# Shaping a nanobody against MoaD

The target is bacterial molybdenum cofactor biosynthesis protein MoaD: MPTFRIPTPLRPYSGGNSQVQVSGDTVGDALDDLTGRYPELRQHLYDGHQLRNFVNIYLNQEDIRYGEGVATTVEEDDTLMIVPSIAGG

Starting nanobody, numbered sequentially along the chain: EVQLVESGGGLVQPGGSLRLSCAASGFTFEDYYMSWVRQAPGKGLEWIGEIFEEGFLAYNPSLKSLVTISRDNSKNTLYLQMNSLRAEDTATYYCTARDQYPFGDYAIPAYWGQGTTVTVSS

Modelled complex:
């Protein structure tokens, strides 16, 4: 099962967990599983149906925007990391 | 105050290796995300990678096979190991730091060192 790593400021909204195992075949599916289990977390990641523009997702240390975005395929042992975008840098 | 001081730059032959250091002070090291950015002469800034809490790393995919970022929390020092250097790796290399708090859409301040220059000759 792929694993989301949750940044410290968001851990209160994921039940205090620094890591959450998720299911899904794509980054988008994994996000749906994560935010379905933690609705409070969803409010911080999404503006309606779209990820907020300051939310970056890294799959195995690489920004998914260099791949296929939320359609990017995830594998069983993959690590997904949620981070804020770097403003100005 | 936040201070970032890069060192370890210099002249290196193609195919060589170099390790850069960034000594940080004025903040709790693990409360900041730290990154490396470079600027080749006459070019724009190129993000190399960033280290986050608990040692998690993100890299520019075009550079991932050439570089390794690490840190030593006991010395408040960030490292960039570069291998198989090429002429196009000639650049000024900057260390940056940004606060992991708060998580939001306002600008996150980035502190920058003055840079250390790497020249890969011929």
């Amino acid at each position: 099962m792929p694993t989301f790593r949750i940044p410290t400021p968001l851990r209160p909204y994921s039940g205090g967990n620094s890591q959450v195992q998720v299911s899904g075949d794509t980054v988008g599916d994994a996000l749906d599983d994560l935010t379905g289990r933690y609705p409070e977390l969803r409010q911080h990641l999404y503006d309606g149906h779209q990820l907020r523009n300051f939310v970056n997702i890294y799959l195995n240390q690489e920004d998914i925007r260099y791949g296929e975005g939320v359609a990017t395929t995830v594998e069983e042992d993959d690590t997904l990391m949620i981070v804020p975008s770097i403003a100005g840098g | 105050e936040v201070q970032l001081v890069e060192s370890g730059g210099g002249l290196v032959q193609p195919g060589g290796s170099l390790r850069l250091s960034c000594a940080a002070s004025g903040f709790t090291f693990e409360d900041y995300y730290m990154s490396w950015v470079r600027q080749a002469p006459g070019k724009g800034l190129e993000w190399i990678g960033e280290i986050f809490e608990e040692g998690f790393l993100a890299y520019n995919p075009s550079l991932k096979s050439l570089v390794t970022i690490s840190r030593d929390n006991s010395k408040n020092t960030l490292y960039l190991q570069m291998n198989s250097l090429r002429a196009e790796d000639t650049a000024t290399y900057y260390c940056t730091a940004r606060d992991q708090y708060p998580f939001g859409d306002y600008a996150i301040p980035a502190y920058w060192g003055q840079g250390t220059t790497v020249t890969v000759s011929s």

All structures and outcomes here are computed predictions, untested by experiment.

## The nanobody's CDR loops

Round 1. True or false: Y33→F in CDR1, A58→R in CDR2 and I108→E in CDR3 would boost affinity? The starting design, our first template, has no reliable binding pose, so its contacts are unknown.

Result: False; predicted affinity goes down. The variant has no dependable pose either, so contacts offer no explanation.

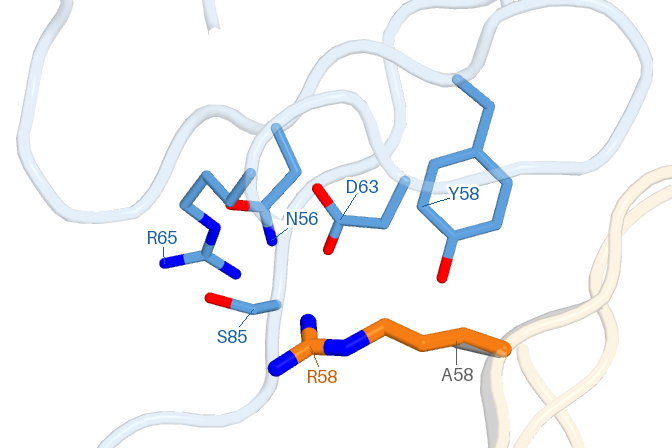
A58→R, overlaid near target Y58, D63 and R65, with the old side chain gray, the new one orange and target residues blue. The close-ups each come from a single predicted structure, whose polar contacts are dashed; only those that persist from model to model count as bonds in the text.

Round 2. I'm worried D105→P and I108→L in CDR3 might wreck binding. Should I be? Neither old residue has known contacts.

Result: No, they are predicted to enhance it, and this becomes the template. A defined pose emerges, with P105 against target F54 and L108 grazing target I86. Proline may stiffen the loop and suit an aromatic neighbor better than charged aspartate does, though either substitution could be responsible.

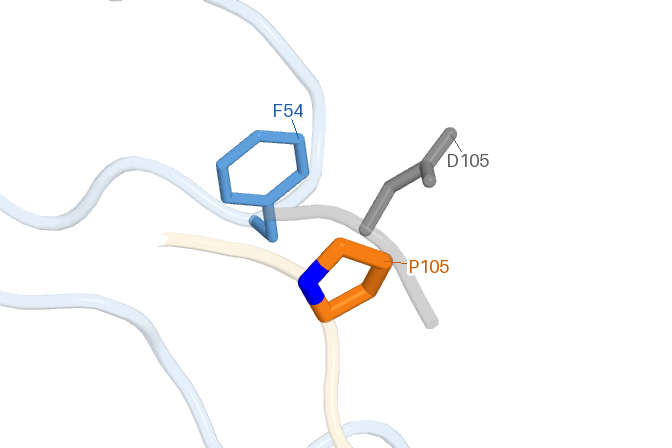
D105→P beside target F54.

## CDR2 and CDR3 around target T8, Y58 and I86

Round 3. I'm tempted to drop F56→L, Y101→I and Y106→W. Would I miss a better binder? F56 rests on target R5, Y58 and M81, Y101 on target P9, and Y106 skims target S85, I86 and A87.

Result: No, drop them; predicted binding declines sharply. The pose becomes uncertain, perhaps because leucine and isoleucine cannot replace broad aromatic faces.

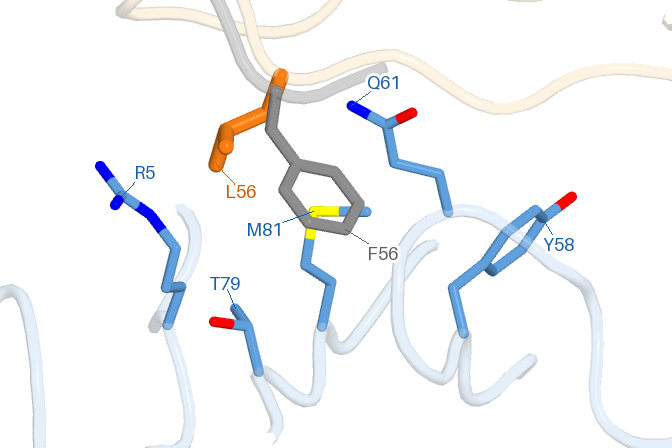
F56→L among target R5, Y58 and M81.

Round 4. In what direction, if any, would E53→D and L108→F move binding? E53 hydrogen-bonds to target T8, including its backbone, while L108 brushes target I86.

Result: Steeply downward in the prediction, with no clear pose. The shorter acid or the bulkier ring might fit poorly, but their effects cannot be separated here.

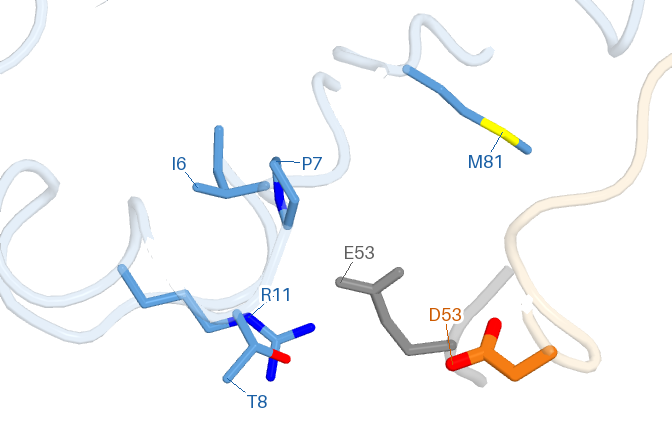
E53→D near target T8 and R11.

Round 5. True or false: Q100→K, P105→Y and A107→Y would raise affinity? Q100 hydrogen-bonds to target T8, P105 leans on target F54, and A107 lightly meets target I86 and A87.

Result: False; modelled affinity falls. No trustworthy pose remains. Two added rings may crowd CDR3 just as it loses proline's rigidity.

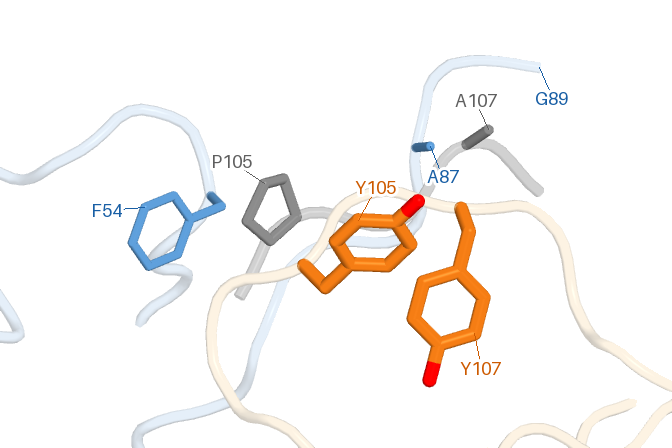
A107→Y and P105→Y with target F54, A87 and G89.

Round 6. Should I worry that E54→G and L108→F might spoil binding? E54 forms a salt bridge with target R11, and L108 grazes target I86.

Result: Yes, binding is predicted to worsen. G54 only skims target R5, and F108 finds no stable partner. E53 picks up a salt bridge to target R11, while Q100 loses its hydrogen bond to target T8. Removing an acid beside two arginines plausibly unsettles this polar network.

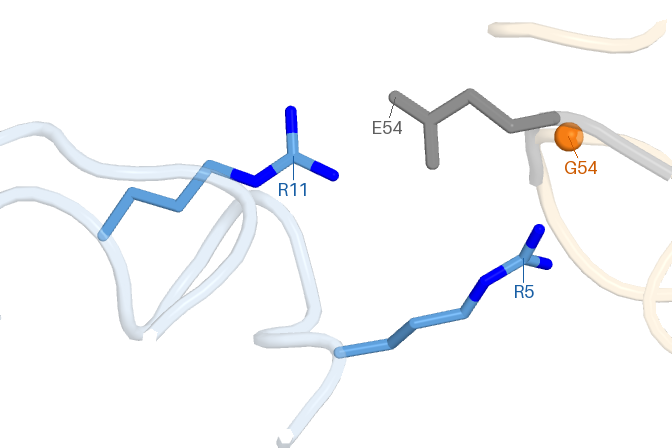
E54→G near target R5 and R11.

## The hydrophobic patch and its borders

Round 7. Would skipping Y101→R and F103→Y mean missing a better binder? Y101 lies on target P9. F103 nestles among target P7, P9, L10, L45, F54, V55, I82, V83 and P84.

Result: No, skip them; computed binding is far worse, and the pose is unresolved. Burying tyrosine's hydroxyl among nonpolar side chains is probably costly, though the arginine may also hurt.

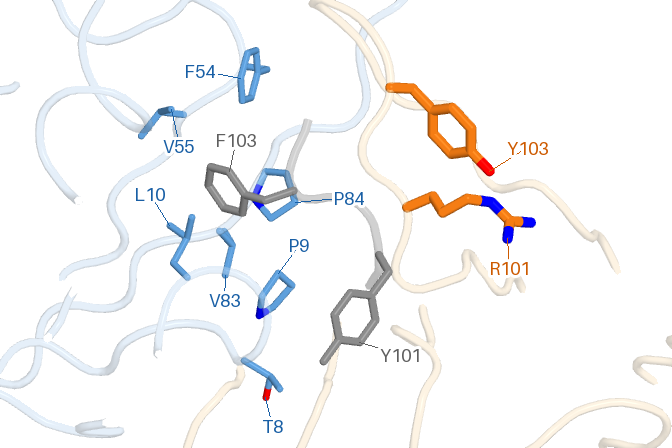
F103→Y and Y101→R, overlaid on the template's pose by target P9, F54 and P84.

Round 8. Which way, if any, would A58→N and L108→Y shift binding? A58 sits against target Y58, and L108 just reaches target I86.

Result: Far downward, by prediction. The nanobody has no reliable placement. Asparagine may be too large or polar for alanine's spot against the ring, but Y108 could share the blame.

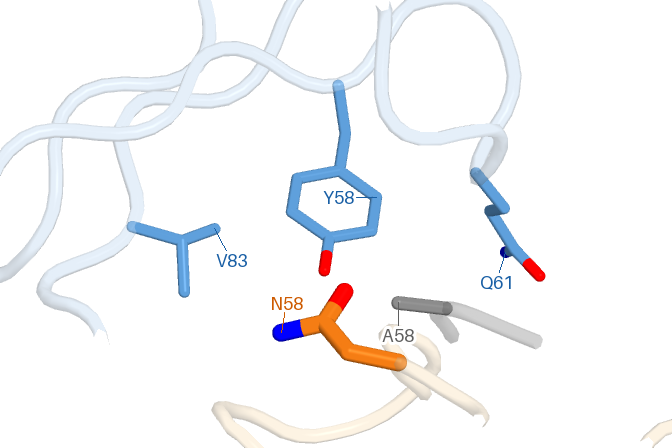
A58→N near target Y58, Q61 and V83.

Round 9. True or false: E53→D with A58→F would boost affinity? E53 hydrogen-bonds to target T8, and A58 touches target Y58.

Result: False; predicted affinity plunges and the pose is indeterminate. Arginine, asparagine and phenylalanine at binder position 58 all appear in losing variants, suggesting limited room, although none is tested alone.

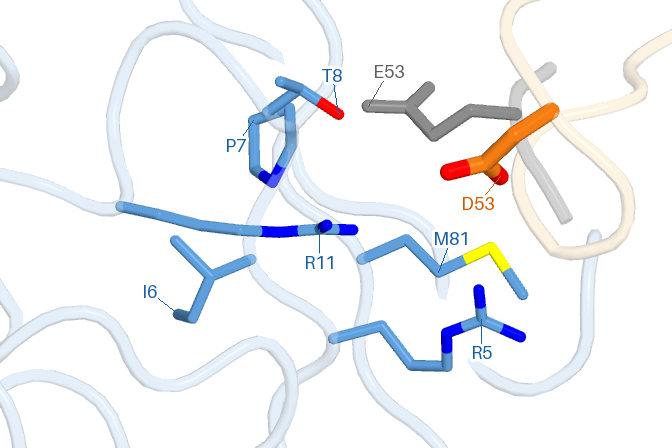
E53→D with target R5, T8 and R11.

Round 10. I'm worried Y101→K and F103→I might ruin binding. Should I be? Y101 contacts target P9, and F103 fills the hydrophobic patch.

Result: Yes, binding is expected to suffer badly, and no firm pose emerges. Isoleucine is nonpolar too, so the patch may need a ring's size and shape. Alternatively, a positive charge at binder position 101 may hurt, both here and in round 7.

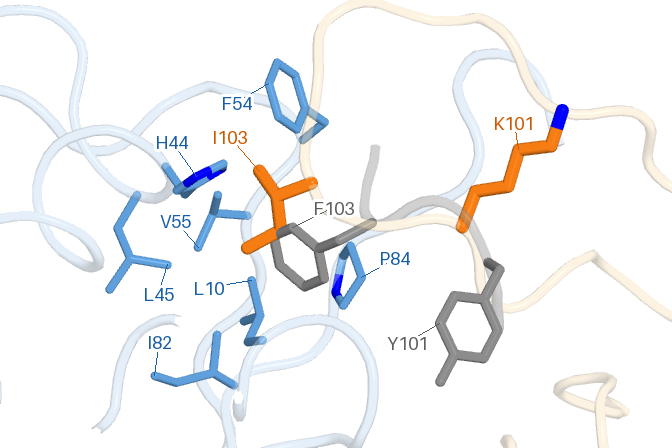
F103→I and Y101→K with target L10, L45, F54 and I82.

Round 11. If I drop R98→S, F103→Y and G104→E, do I lose a better binder? R98 hydrogen-bonds to the backbone of target P84 and lies against target I86. F103 occupies the patch, and G104 brushes target F54 and P84.

Result: No, drop them; modelled binding declines steeply, leaving the pose uncertain. Serine probably lacks arginine's reach, while the other substitutions bring polar groups to a nonpolar surface.

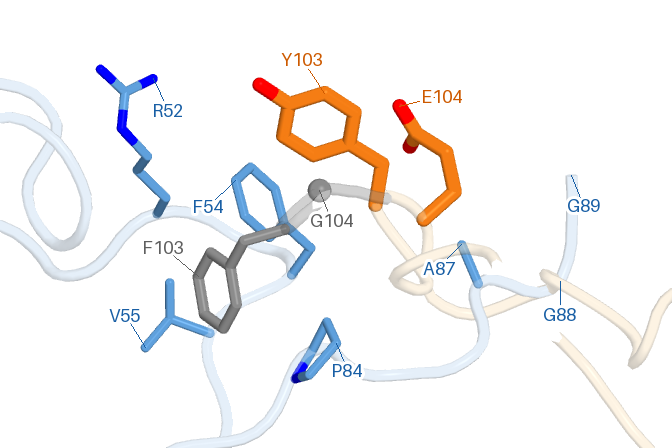
F103→Y and G104→E, overlaid on the template's pose by target F54, V55 and P84.

Round 12. In what direction, if any, would E53→D and Y106→H move binding? E53 hydrogen-bonds to target T8, and Y106 grazes target S85 through A87.

Result: Upward in the prediction, making this the template. D53 keeps the hydrogen bonds to target T8, H106 has no lasting contact, and F103 lets go of target L45 and I82. These contacts do not explain the gain. Since aspartate is acceptable here, the losses in rounds 4 and 9 probably reflect its partner substitutions or those combinations.

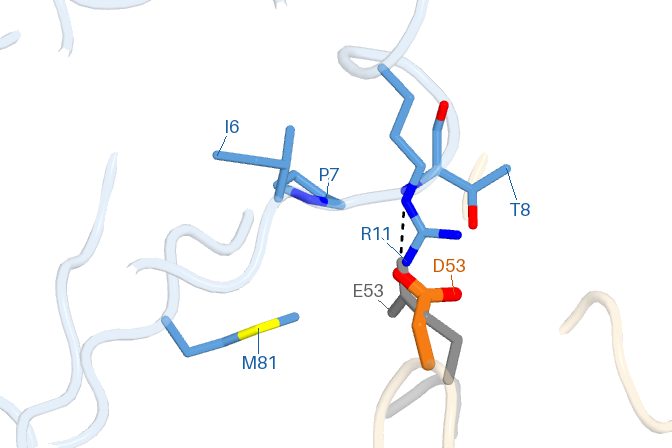
E53→D beside target P7, T8 and R11.

Round 13. True or false: E50→D, D53→S and R98→L would strengthen binding? E50 skims target I86, and D53 hydrogen-bonds to target T8. R98 hydrogen-bonds to the target backbone at P84 and S85 and rests on target I86.

Result: False; computed affinity drops heavily, with no settled pose. Leucine's side chain cannot donate hydrogen bonds, a plausible cost alongside the lost acid at binder position 53.

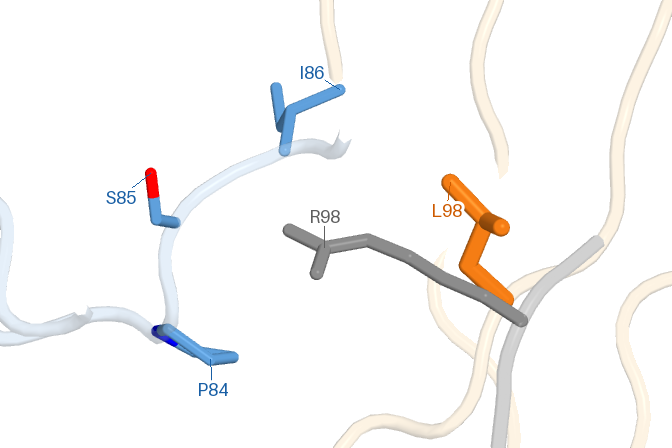
R98→L, overlaid on the template's pose by target P84, S85 and I86.

Round 14. Should I fear that F56→Y, F103→R and G104→A might wreck binding? F56 touches target R5, Y58, T79 and M81, F103 sits in the patch, and G104 grazes target F54.

Result: Yes, binding is predicted to worsen greatly, and the pose becomes unreliable. A charge in the hydrophobic patch is the likeliest cause. Every variant replacing F103 fares far worse, though each carries other substitutions.

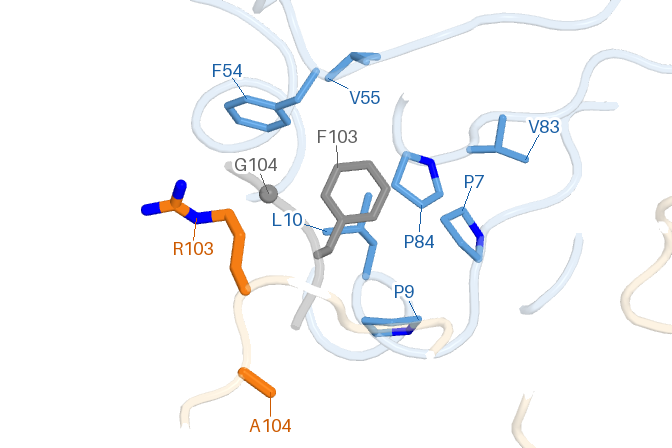
F103→R and G104→A, overlaid on the template's pose by target P9, L10 and F54.

## CDR3 along the target's C-terminal tail

Round 15. I'm tempted to drop P102→Y, A107→S and L108→F. Would that mean missing a better binder? None of the old residues holds a steady target contact in this template.

Result: Yes, keep them; predicted binding improves, and this becomes the template. Y102 brushes target P9 and P84. S107 meets target P84 and forms a backbone-to-backbone hydrogen bond with target A87, while F108 covers target A87 and G88.

Elsewhere, Y101 gains target T8, and F103 regains target L45 and I82. Y33 loses target P84, W47 loses target I86, and D53 loses its bond to the backbone of target T8. CDR3 seems to resettle along the tail. L108→F also appears in the losses of rounds 4 and 6, so any benefit likely depends on its neighbors.

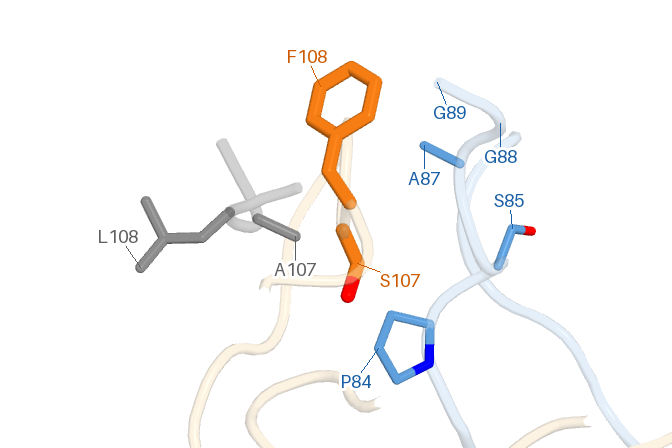
A107→S and L108→F with target P84, A87 and G88.

Round 16. Which way, if any, would F108→W and P109→W move binding? F108 lies on target A87 and G88, and P109 on target I86.

Result: Sharply downward, as modelled. W109 still meets target I86, but W108 has no persistent contact. Two bulky rings and the loss of proline's constraint may pull the loop out of position.

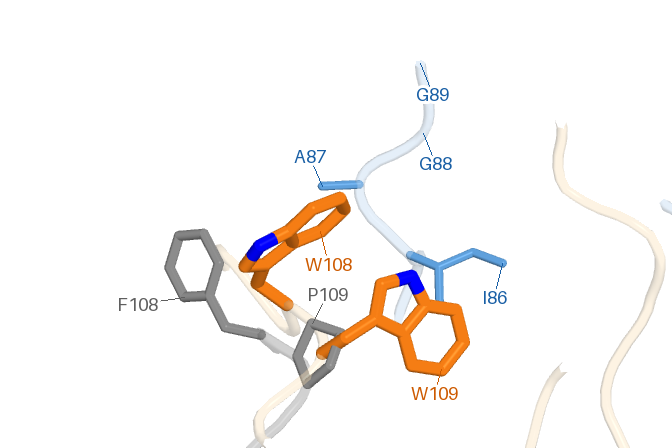
F108→W and P109→W with target I86, A87 and G88.

## The whole interface

The best design is the round 15 template, predicted to bind far better than the start, with moderate confidence in its interface. It carries E53→D, P102→Y, D105→P, Y106→H, A107→S and I108→F (by way of leucine).

Its sequence: EVQLVESGGGLVQPGGSLRLSCAASGFTFEDYYMSWVRQAPGKGLEWIGEIFDEGFLAYNPSLKSLVTISRDNSKNTLYLQMNSLRAEDTATYYCTARDQYYFGPHSFPAYWGQGTTVTVSS

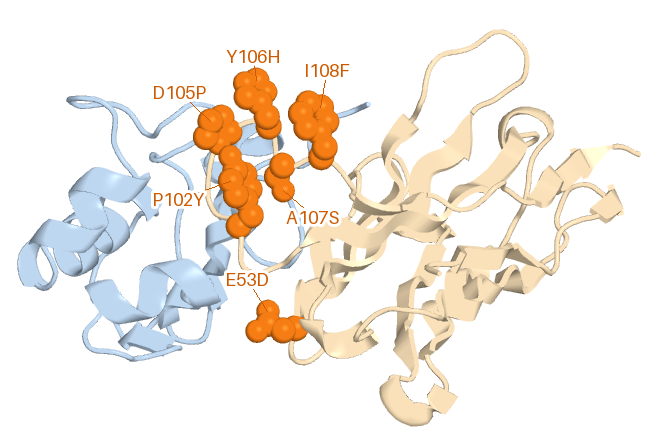
The final complex, with the target pale blue, the binder pale orange and side chains that differ from the start as orange spheres.

What does MoaD want from a binder? Substitutions always come in groups here, so preferences at single positions are inferences.

In CDR3, the predictions favor phenylalanine at 103 in the hydrophobic patch, proline at 105 against target F54, and tyrosine at 101 beside target T8. Along the target's tail, they favor R98 for hydrogen bonds to the backbone, a small residue such as S107, and F108 and P109 for packing.

In CDR2, they favor acids at 53 and 54: both pair with target R5, and D53 also with target R11. Aromatic F52 and F56 cover target M81, while small A58 joins framework W47 against target Y58. Binder Y59 and K64, never varied, add a backbone hydrogen bond to target Q61 and a salt bridge to target E62, respectively.

The predictions disfavor replacing the binder's F103, R98 or F56, removing the acid at 53 or 54, putting positive charge at 101, enlarging A58, or pairing tryptophans at 108 and 109.